Side-chain replacements in a minibinder against a response regulator receiver domain

The target is a response regulator receiver domain-containing protein from Sporomusaceae.

Target sequence: MNETILVVEDEPAISKIVKLYLQREGFTVYTAADGEQALAMEEEYRPTLLILDVMLPKLSGWEICQHIQRPVSIIFLTADCNESDKLTAFSLGADDYITKPFSPRELVARVKAVLRASNRPSQ

Starting binder sequence: FALFRLLRSASPRTRELVSELTDLMIRSFRGEGDVSEEYARLFSGLSESEKELWREFYREIAEDEEEWQRQ

The predicted pose of the binder on its target:
Amino acid sequence: MNETILVVEDEPAISKIVKLYLQREGFTVYTAADGEQALAMEEEYRPTLLILDVMLPKLSGWEICQHIQRPVSIIFLTADCNESDKLTAFSLGADDYITKPFSPRELVARVKAVLRASNRPSQ
Amino acid sequence: FALFRLLRSASPRTRELVSELTDLMIRSFRGEGDVSEEYARLFSGLSESEKELWREFYREIAEDEEEWQRQ
């Protein structure tokens, strides 16, 4: 797998574990701790998939998603699985969302599923 | 995933300790030096309840690491 994943998460321990698990699967993984860094790294590394925490310093995950002009797969990390957050993620075109708390194995599985769907020519 | 429970009400100091302990754990998995002494020092800075959650978290990650290495 040669896909590049950008993980946007301000909690360092969570970010490090997510990176560890994704790297084990063969992904190239970059991390950003705030929304400004995330936009800069998205432009520089042009990742195939973003994992976006909703609650970030400077720019929210929602705002980051709105600023991205490229077709890119997006999985949101949300602390609350309420109807409002789900509708917002769907309206912004997210490919999936994951509620906290989550397991790293679950996150890897969802990443693989999203990437498999986006890479297939047809069903 | 015990990490979320450990961090839920964590002080800024506890978050820093957990971040550093996580780095040490990952370096140990990669064989990047002996981290035992620094690990013990950082771990001692956690409260008893925080230590229990950290041990649970460590076990979860270590079990996954062992499984991965067998493949």

Every structure and binding effect described here is a computational prediction, not a measurement.

The first mutant, p.Thr22Tyr/p.Glu60Asn, is predicted to bind far more weakly than the starting binder, which serves as the template. In the binder's second helix, Thr22 rests against target Lys16 and Ile17, while Glu60, in the fourth helix, only grazes target Tyr21. The mutant cannot be placed reliably on the target. A bulky tyrosine may not fit where threonine did, but either replacement could be responsible.

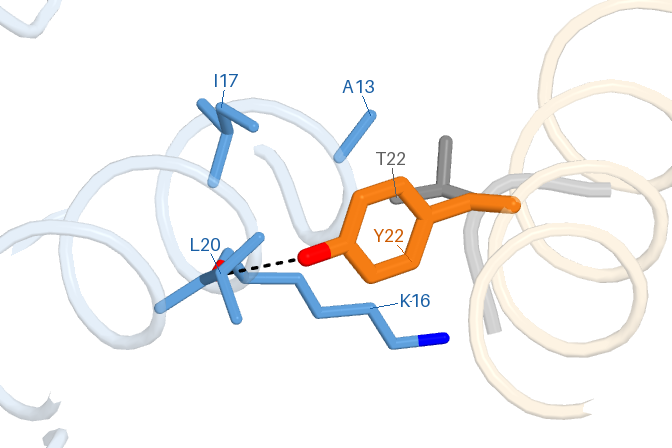
The p.Thr22Tyr site with target Ala13, Lys16, Ile17 and Leu20, showing the old side chain in gray, the new one in orange and target residues in blue. In every panel, a dashed line is a polar contact in that particular model; the discussion ignores those that don't recur across predictions.

With p.Thr22Val, computed binding is essentially unchanged, and the template stays. Valine has threonine's shape, with a methyl in place of the hydroxyl, and keeps the contacts with target Lys16 and Ile17. The hydroxyl therefore seems dispensable. Elsewhere, binder Ile61 loses touch with target Ile17.

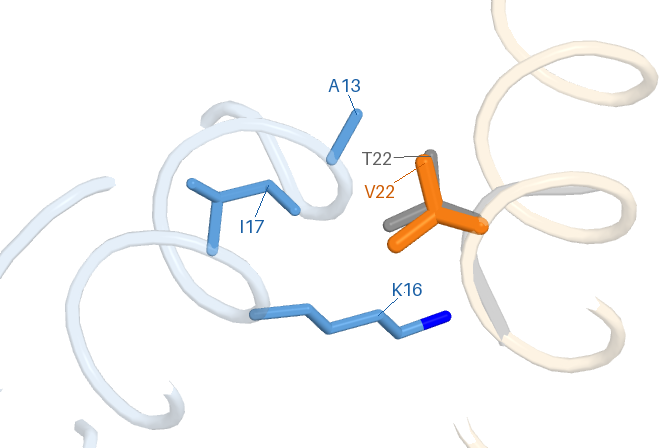
The p.Thr22Val replacement beside target Ala13, Lys16 and Ile17.

The pair p.Leu3Tyr/p.Leu7Ile, in the first helix, is predicted to impair binding and is dropped. Tyr3 preserves leucine's packing on target Ala13 and Ile14, and also reaches target Glu11 with a hydrogen bond. Ile7, however, gives up the contacts that Leu7 made with Glu11 and Ile14. An exposed hydrogen bond may be poor compensation for lost packing.

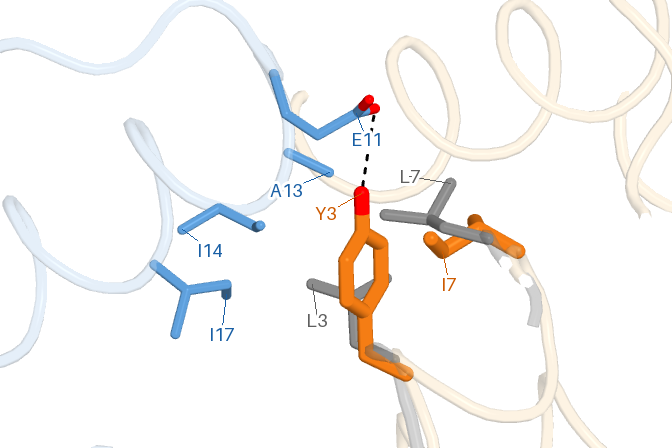
The p.Leu3Tyr/p.Leu7Ile pair with target Glu11, Ala13, Ile14 and Ile17.

The modelled interface neither improves nor deteriorates appreciably with p.Phe57His/p.Glu67Trp, so the template stands. Both positions lie in the fourth helix. Histidine's ring meets target Ile17 as phenylalanine's did, while tryptophan trades the salt bridge to target Arg105 for a glancing contact. That bridge may be expendable because binder Asp64 also pairs with Arg105.

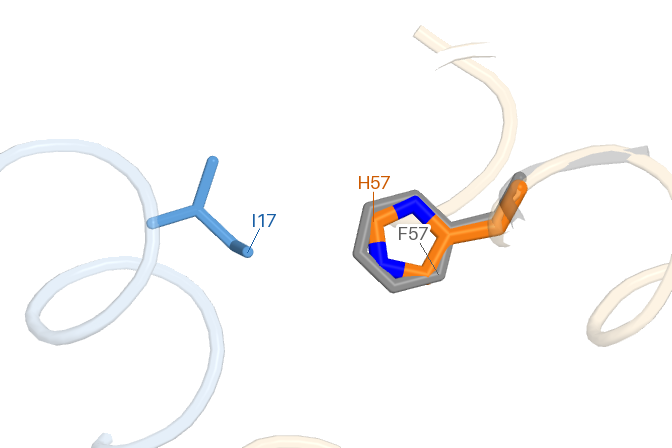
The p.Phe57His replacement next to target Ile17.

Mutant p.Thr22Ile/p.Glu65Gln is predicted to bind about as well as the template and is not kept. Ile22 adds target Ala13 to threonine's partners, Lys16 and Ile17. In the fourth helix, Gln65 loses glutamate's salt bridge to target Arg24 and finds no stable substitute. Binder Trp68 gains packing on target Tyr21, but binder Ile26 and Ile61 lose it on target Lys16 and Ile17, respectively. These gains and losses may cancel.

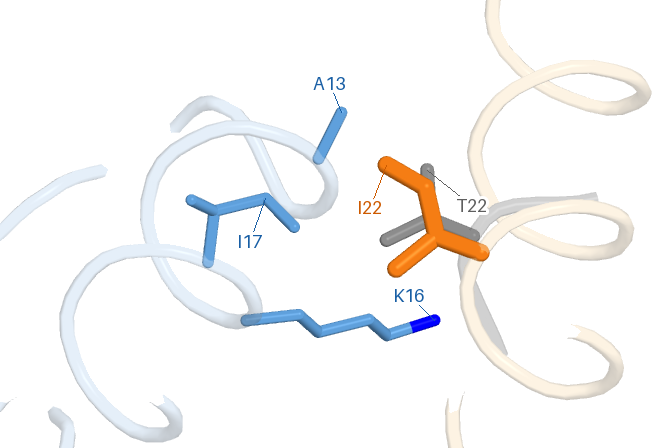
The p.Thr22Ile replacement among target Ala13, Lys16 and Ile17.

Computed binding goes up with p.Phe1Met/p.Gln69Glu, which becomes the template. At the binder's N-terminus, Met1 retains phenylalanine's packing on target Ile17 and Pro104, though not on Phe102. Position 69, in the fourth helix, has no lasting target contact before or after. A flexible methionine might settle more easily on this nonpolar patch, but the contacts do not explain the gain, and neither replacement can be credited alone.

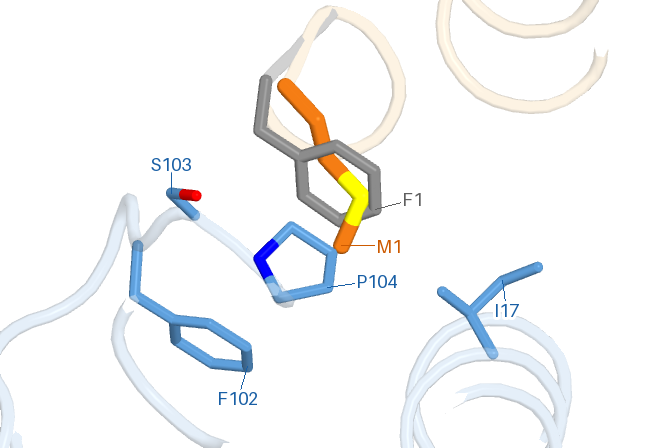
The p.Phe1Met replacement with target Ile17, Phe102, Ser103 and Pro104.

The modelled interface deteriorates sharply with p.Glu60Phe, which is discarded. Glu60 merely brushes target Tyr21, yet the mutant has no dependable bound arrangement. Exchanging a charge for a large nonpolar ring may disturb how the fourth helix sits, although no contacts are available to check this.

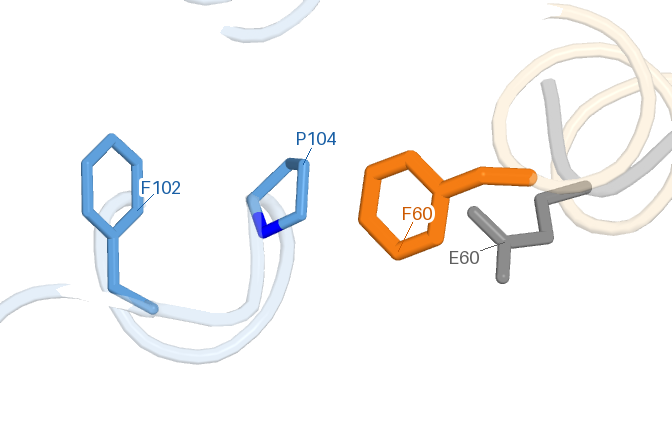
The p.Glu60Phe replacement near target Phe102 and Pro104.

Mutant p.Met1Gln/p.Arg15Ile is predicted to bind more weakly and is set aside. Gln1 leaves target Ile17 and Pro104 for Pro101 and Phe102. In the second helix, Ile15 hardly reaches target Glu11, with which arginine formed a salt bridge. Losing either the nonpolar anchor or the charge pair could account for the decline.

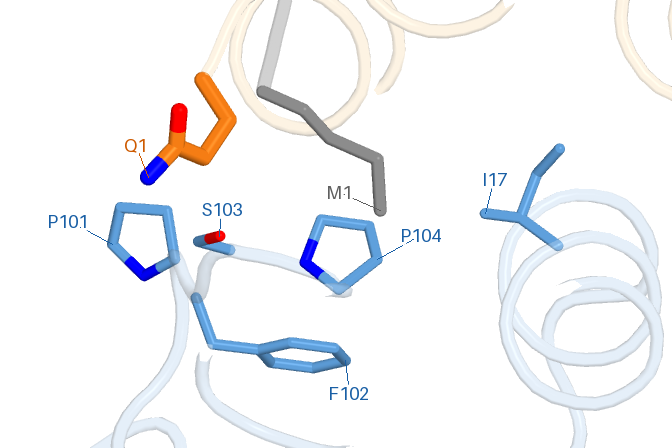
The p.Met1Gln replacement with target Ile17 and the stretch from Pro101 to Pro104.

With p.Leu3Phe/p.Thr22Leu, computed binding goes down steeply, leaving the template in place. Phe3 adds target Ile17 to leucine's partners, Ala13 and Ile14. Leu22 touches target Ala13, Lys16 and Ile17, as Thr22 does in this template. Meanwhile, binder Met1 loses Ile17 and binder Ile26 loses Lys16, suggesting that the larger side chains crowd out their neighbours.

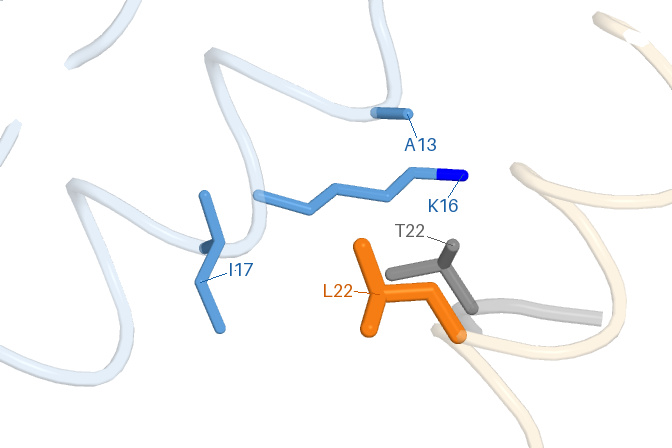
The p.Thr22Leu replacement against target Ala13, Lys16 and Ile17.

On its own, p.Thr22Tyr is predicted to impair binding severely and is not adopted. Threonine's fit against target Ala13, Lys16 and Ile17 gives way to a complex that cannot be modelled with confidence. Tyrosine, probably too large for this site, could thus explain the first mutant's result without any contribution from Asn60.

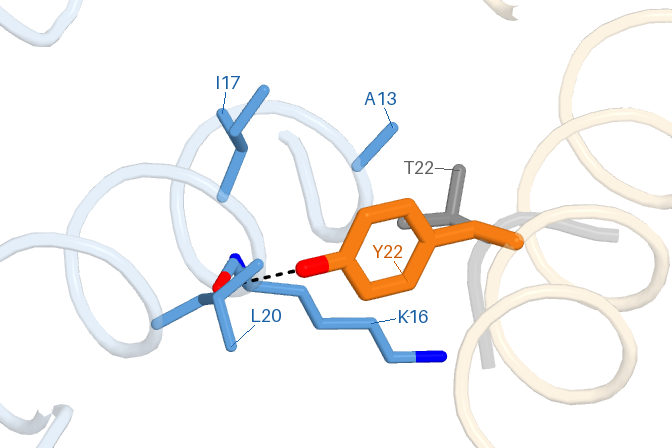
The p.Thr22Tyr replacement with target Ala13, Lys16, Ile17 and Leu20.

Mutant p.Phe4Leu/p.Glu65Ala is predicted to bind much more weakly, so the template remains. Phe4, in the first helix, spans target Ile14, Lys100, Pro101 and Phe102, whereas the smaller leucine reaches only Ile14 and Pro101. Ala65 cannot replace the salt bridge to target Arg24. Binder Trp68 picks up target Leu20, and binder Ile61 loses target Ile17. The missing ring is a plausible cause, since the Arg24 bridge was lost earlier without a net penalty, but its effect is not isolated.

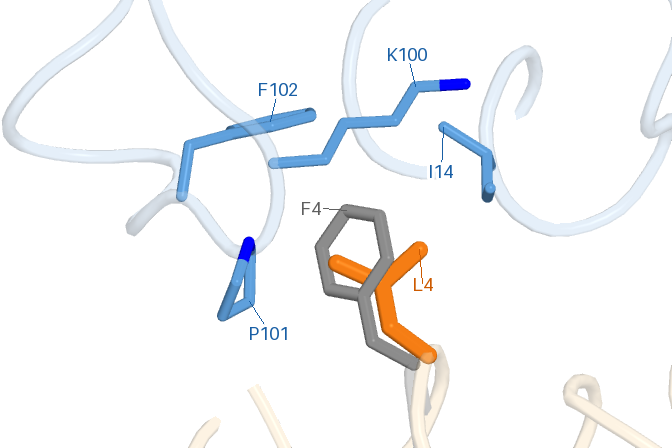
The p.Phe4Leu replacement with target Ile14, Lys100, Pro101 and Phe102.

Computed binding holds roughly steady with p.Asp23Ala/p.Arg30Ser, both in the second helix, and the pair is not retained. Ala23 still touches target Lys16 but lacks aspartate's salt bridge, and Ser30 loses arginine's hydrogen bond to target Gln23. Binder Ser19 also loses its backbone hydrogen bond to Lys16, while binder Phe29 gains packing on target Leu20. These polar links may be worth little because water competes for them.

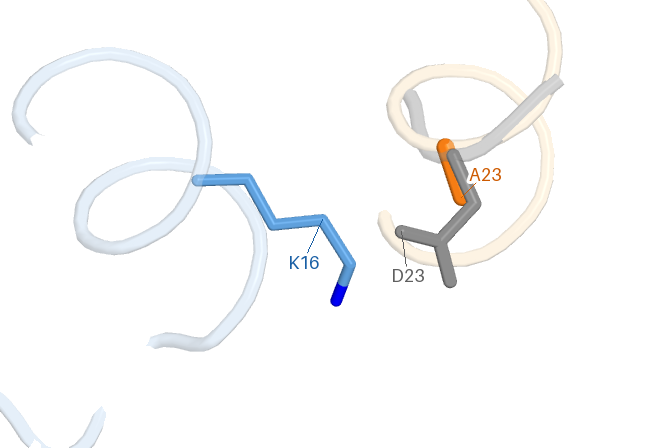
The p.Asp23Ala replacement beside target Lys16.

The single replacement p.Glu65Gln is predicted to improve binding and enters the template. The salt bridge to target Arg24 becomes a hydrogen bond, which Gln65 did not hold when paired with Ile22. A neutral amide may keep the link at a lower cost in shed water, or ease repulsion along this acidic stretch of the binder.

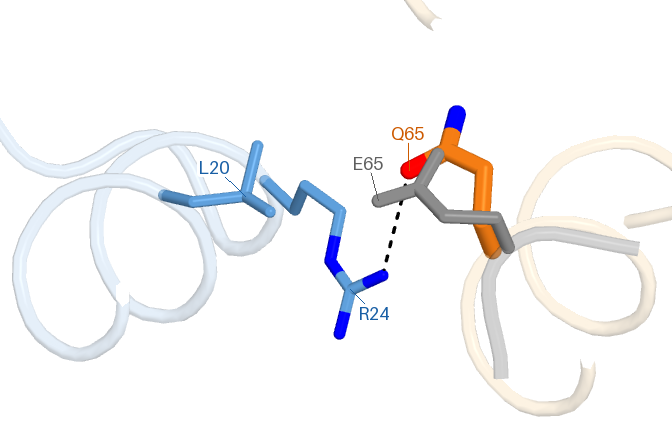
The p.Glu65Gln replacement with target Leu20 and Arg24.

The modelled interface improves with p.Thr22Val/p.Lys51Gln, and both replacements are carried forward. Val22 packs on target Ala13 as well as Lys16 and Ile17, while binder Ile61 again loses Ile17. Position 51, in the fourth helix, makes no persistent target contact with either side chain. Valine suits these nonpolar surfaces, but it made little difference alone earlier, so Gln51 or the altered template may contribute.

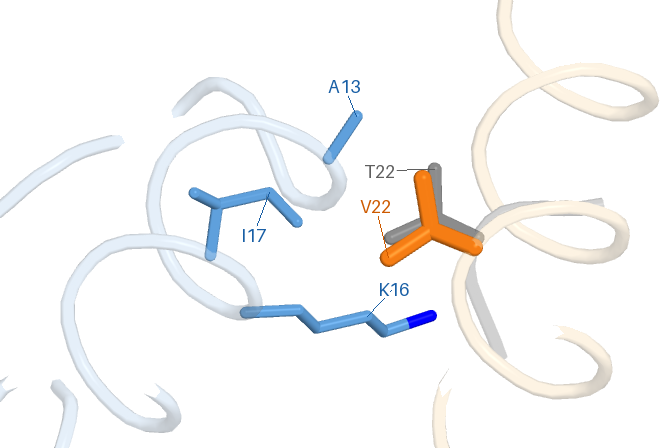
The p.Thr22Val replacement with target Ala13, Lys16 and Ile17.

For p.Glu60Phe/p.Asp64Glu, computed binding goes down, and the template is kept. Phe60 now finds a place on target Pro104, whereas glutamate only skimmed target Tyr21. Glu64 preserves aspartate's hydrogen bond to Tyr21, salt bridge to target Arg105 and packing on both. However, binder Met1 loses a backbone hydrogen bond to target Phe102, binder Phe29 leaves target Leu20, and binder Trp68 loses its hydrogen bond to the backbone of target Arg24. Such scattered losses suggest that the whole binder shifts.

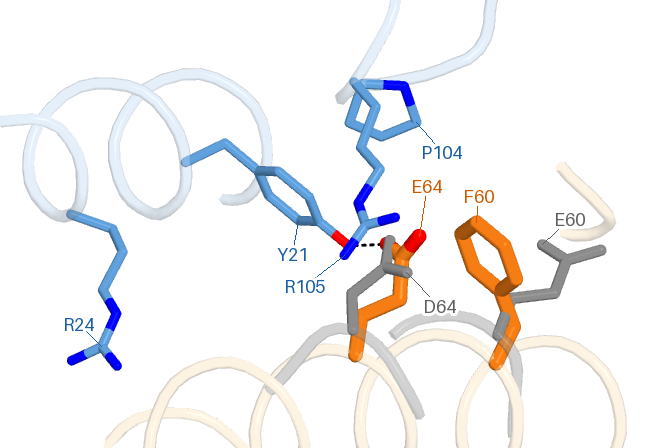
The p.Glu60Phe/p.Asp64Glu pair with target Tyr21, Arg24, Pro104 and Arg105.

The p.Val22Leu mutant is predicted to bind more weakly and is left out. Leucine meets the same target residues as valine, Ala13, Lys16 and Ile17, and binder Ile61 regains Ile17. Yet binder Ile26 loses Lys16, and Met1 loses its backbone bond to target Phe102. Leucine branches farther from the backbone than threonine, valine or isoleucine, and may push the helices apart.

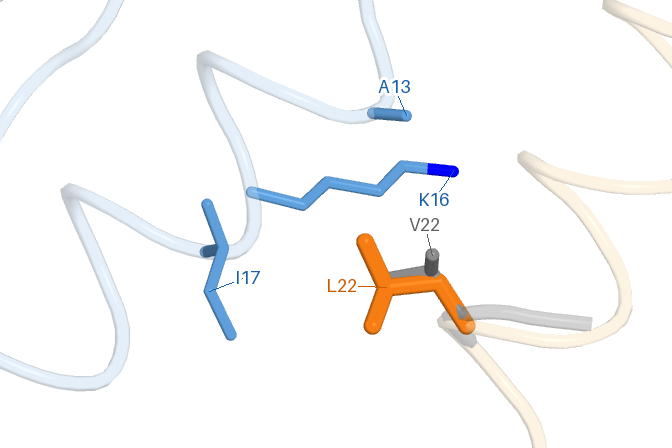
The p.Val22Leu replacement against target Ala13, Lys16 and Ile17.

The best design overall is p.Phe1Met/p.Thr22Val/p.Lys51Gln/p.Glu65Gln/p.Gln69Glu. It is predicted to bind far more tightly than the starting binder, with a confidently modelled interface.

Final binder sequence: MALFRLLRSASPRTRELVSELVDLMIRSFRGEGDVSEEYARLFSGLSESEQELWREFYREIAEDQEEWERQ

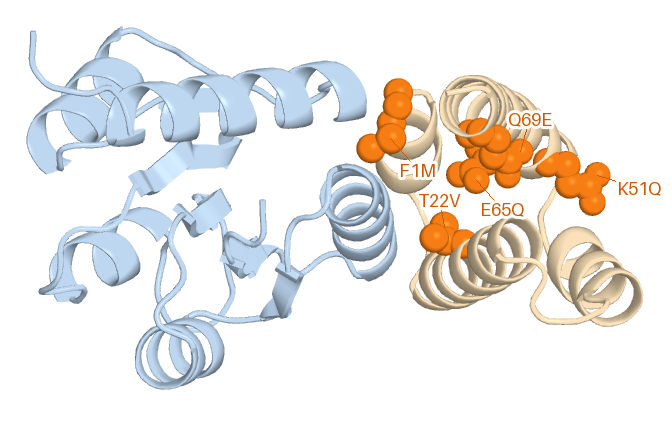
The final complex, with the target in pale blue, the binder in pale orange and side chains that differ from the start as orange spheres.

The predictions favor a binder that covers target Ala13, Ile14, Ile17 and the Lys100 to Pro104 stretch with well-fitted nonpolar side chains. These are methionine at binder position 1, leucine at 3 and 7, and phenylalanine at 4, although all were tested only in paired replacements. Position 22 suits a compact residue branched next to the backbone, such as valine, and binder Ile26 and Phe29 extend the packing to target Leu20.

Around this core, the favored design pairs binder Arg15 with target Glu11, Asp64 with target Tyr21 and Arg105, and Gln65 and Trp68 with target Arg24. The charges at binder positions 23, 30 and 67 appear more negotiable. The predictions argue against tyrosine or leucine at 22 and phenylalanine at 60 and, less conclusively, against larger rings at 3, a smaller side chain at 4, or a polar one at 1.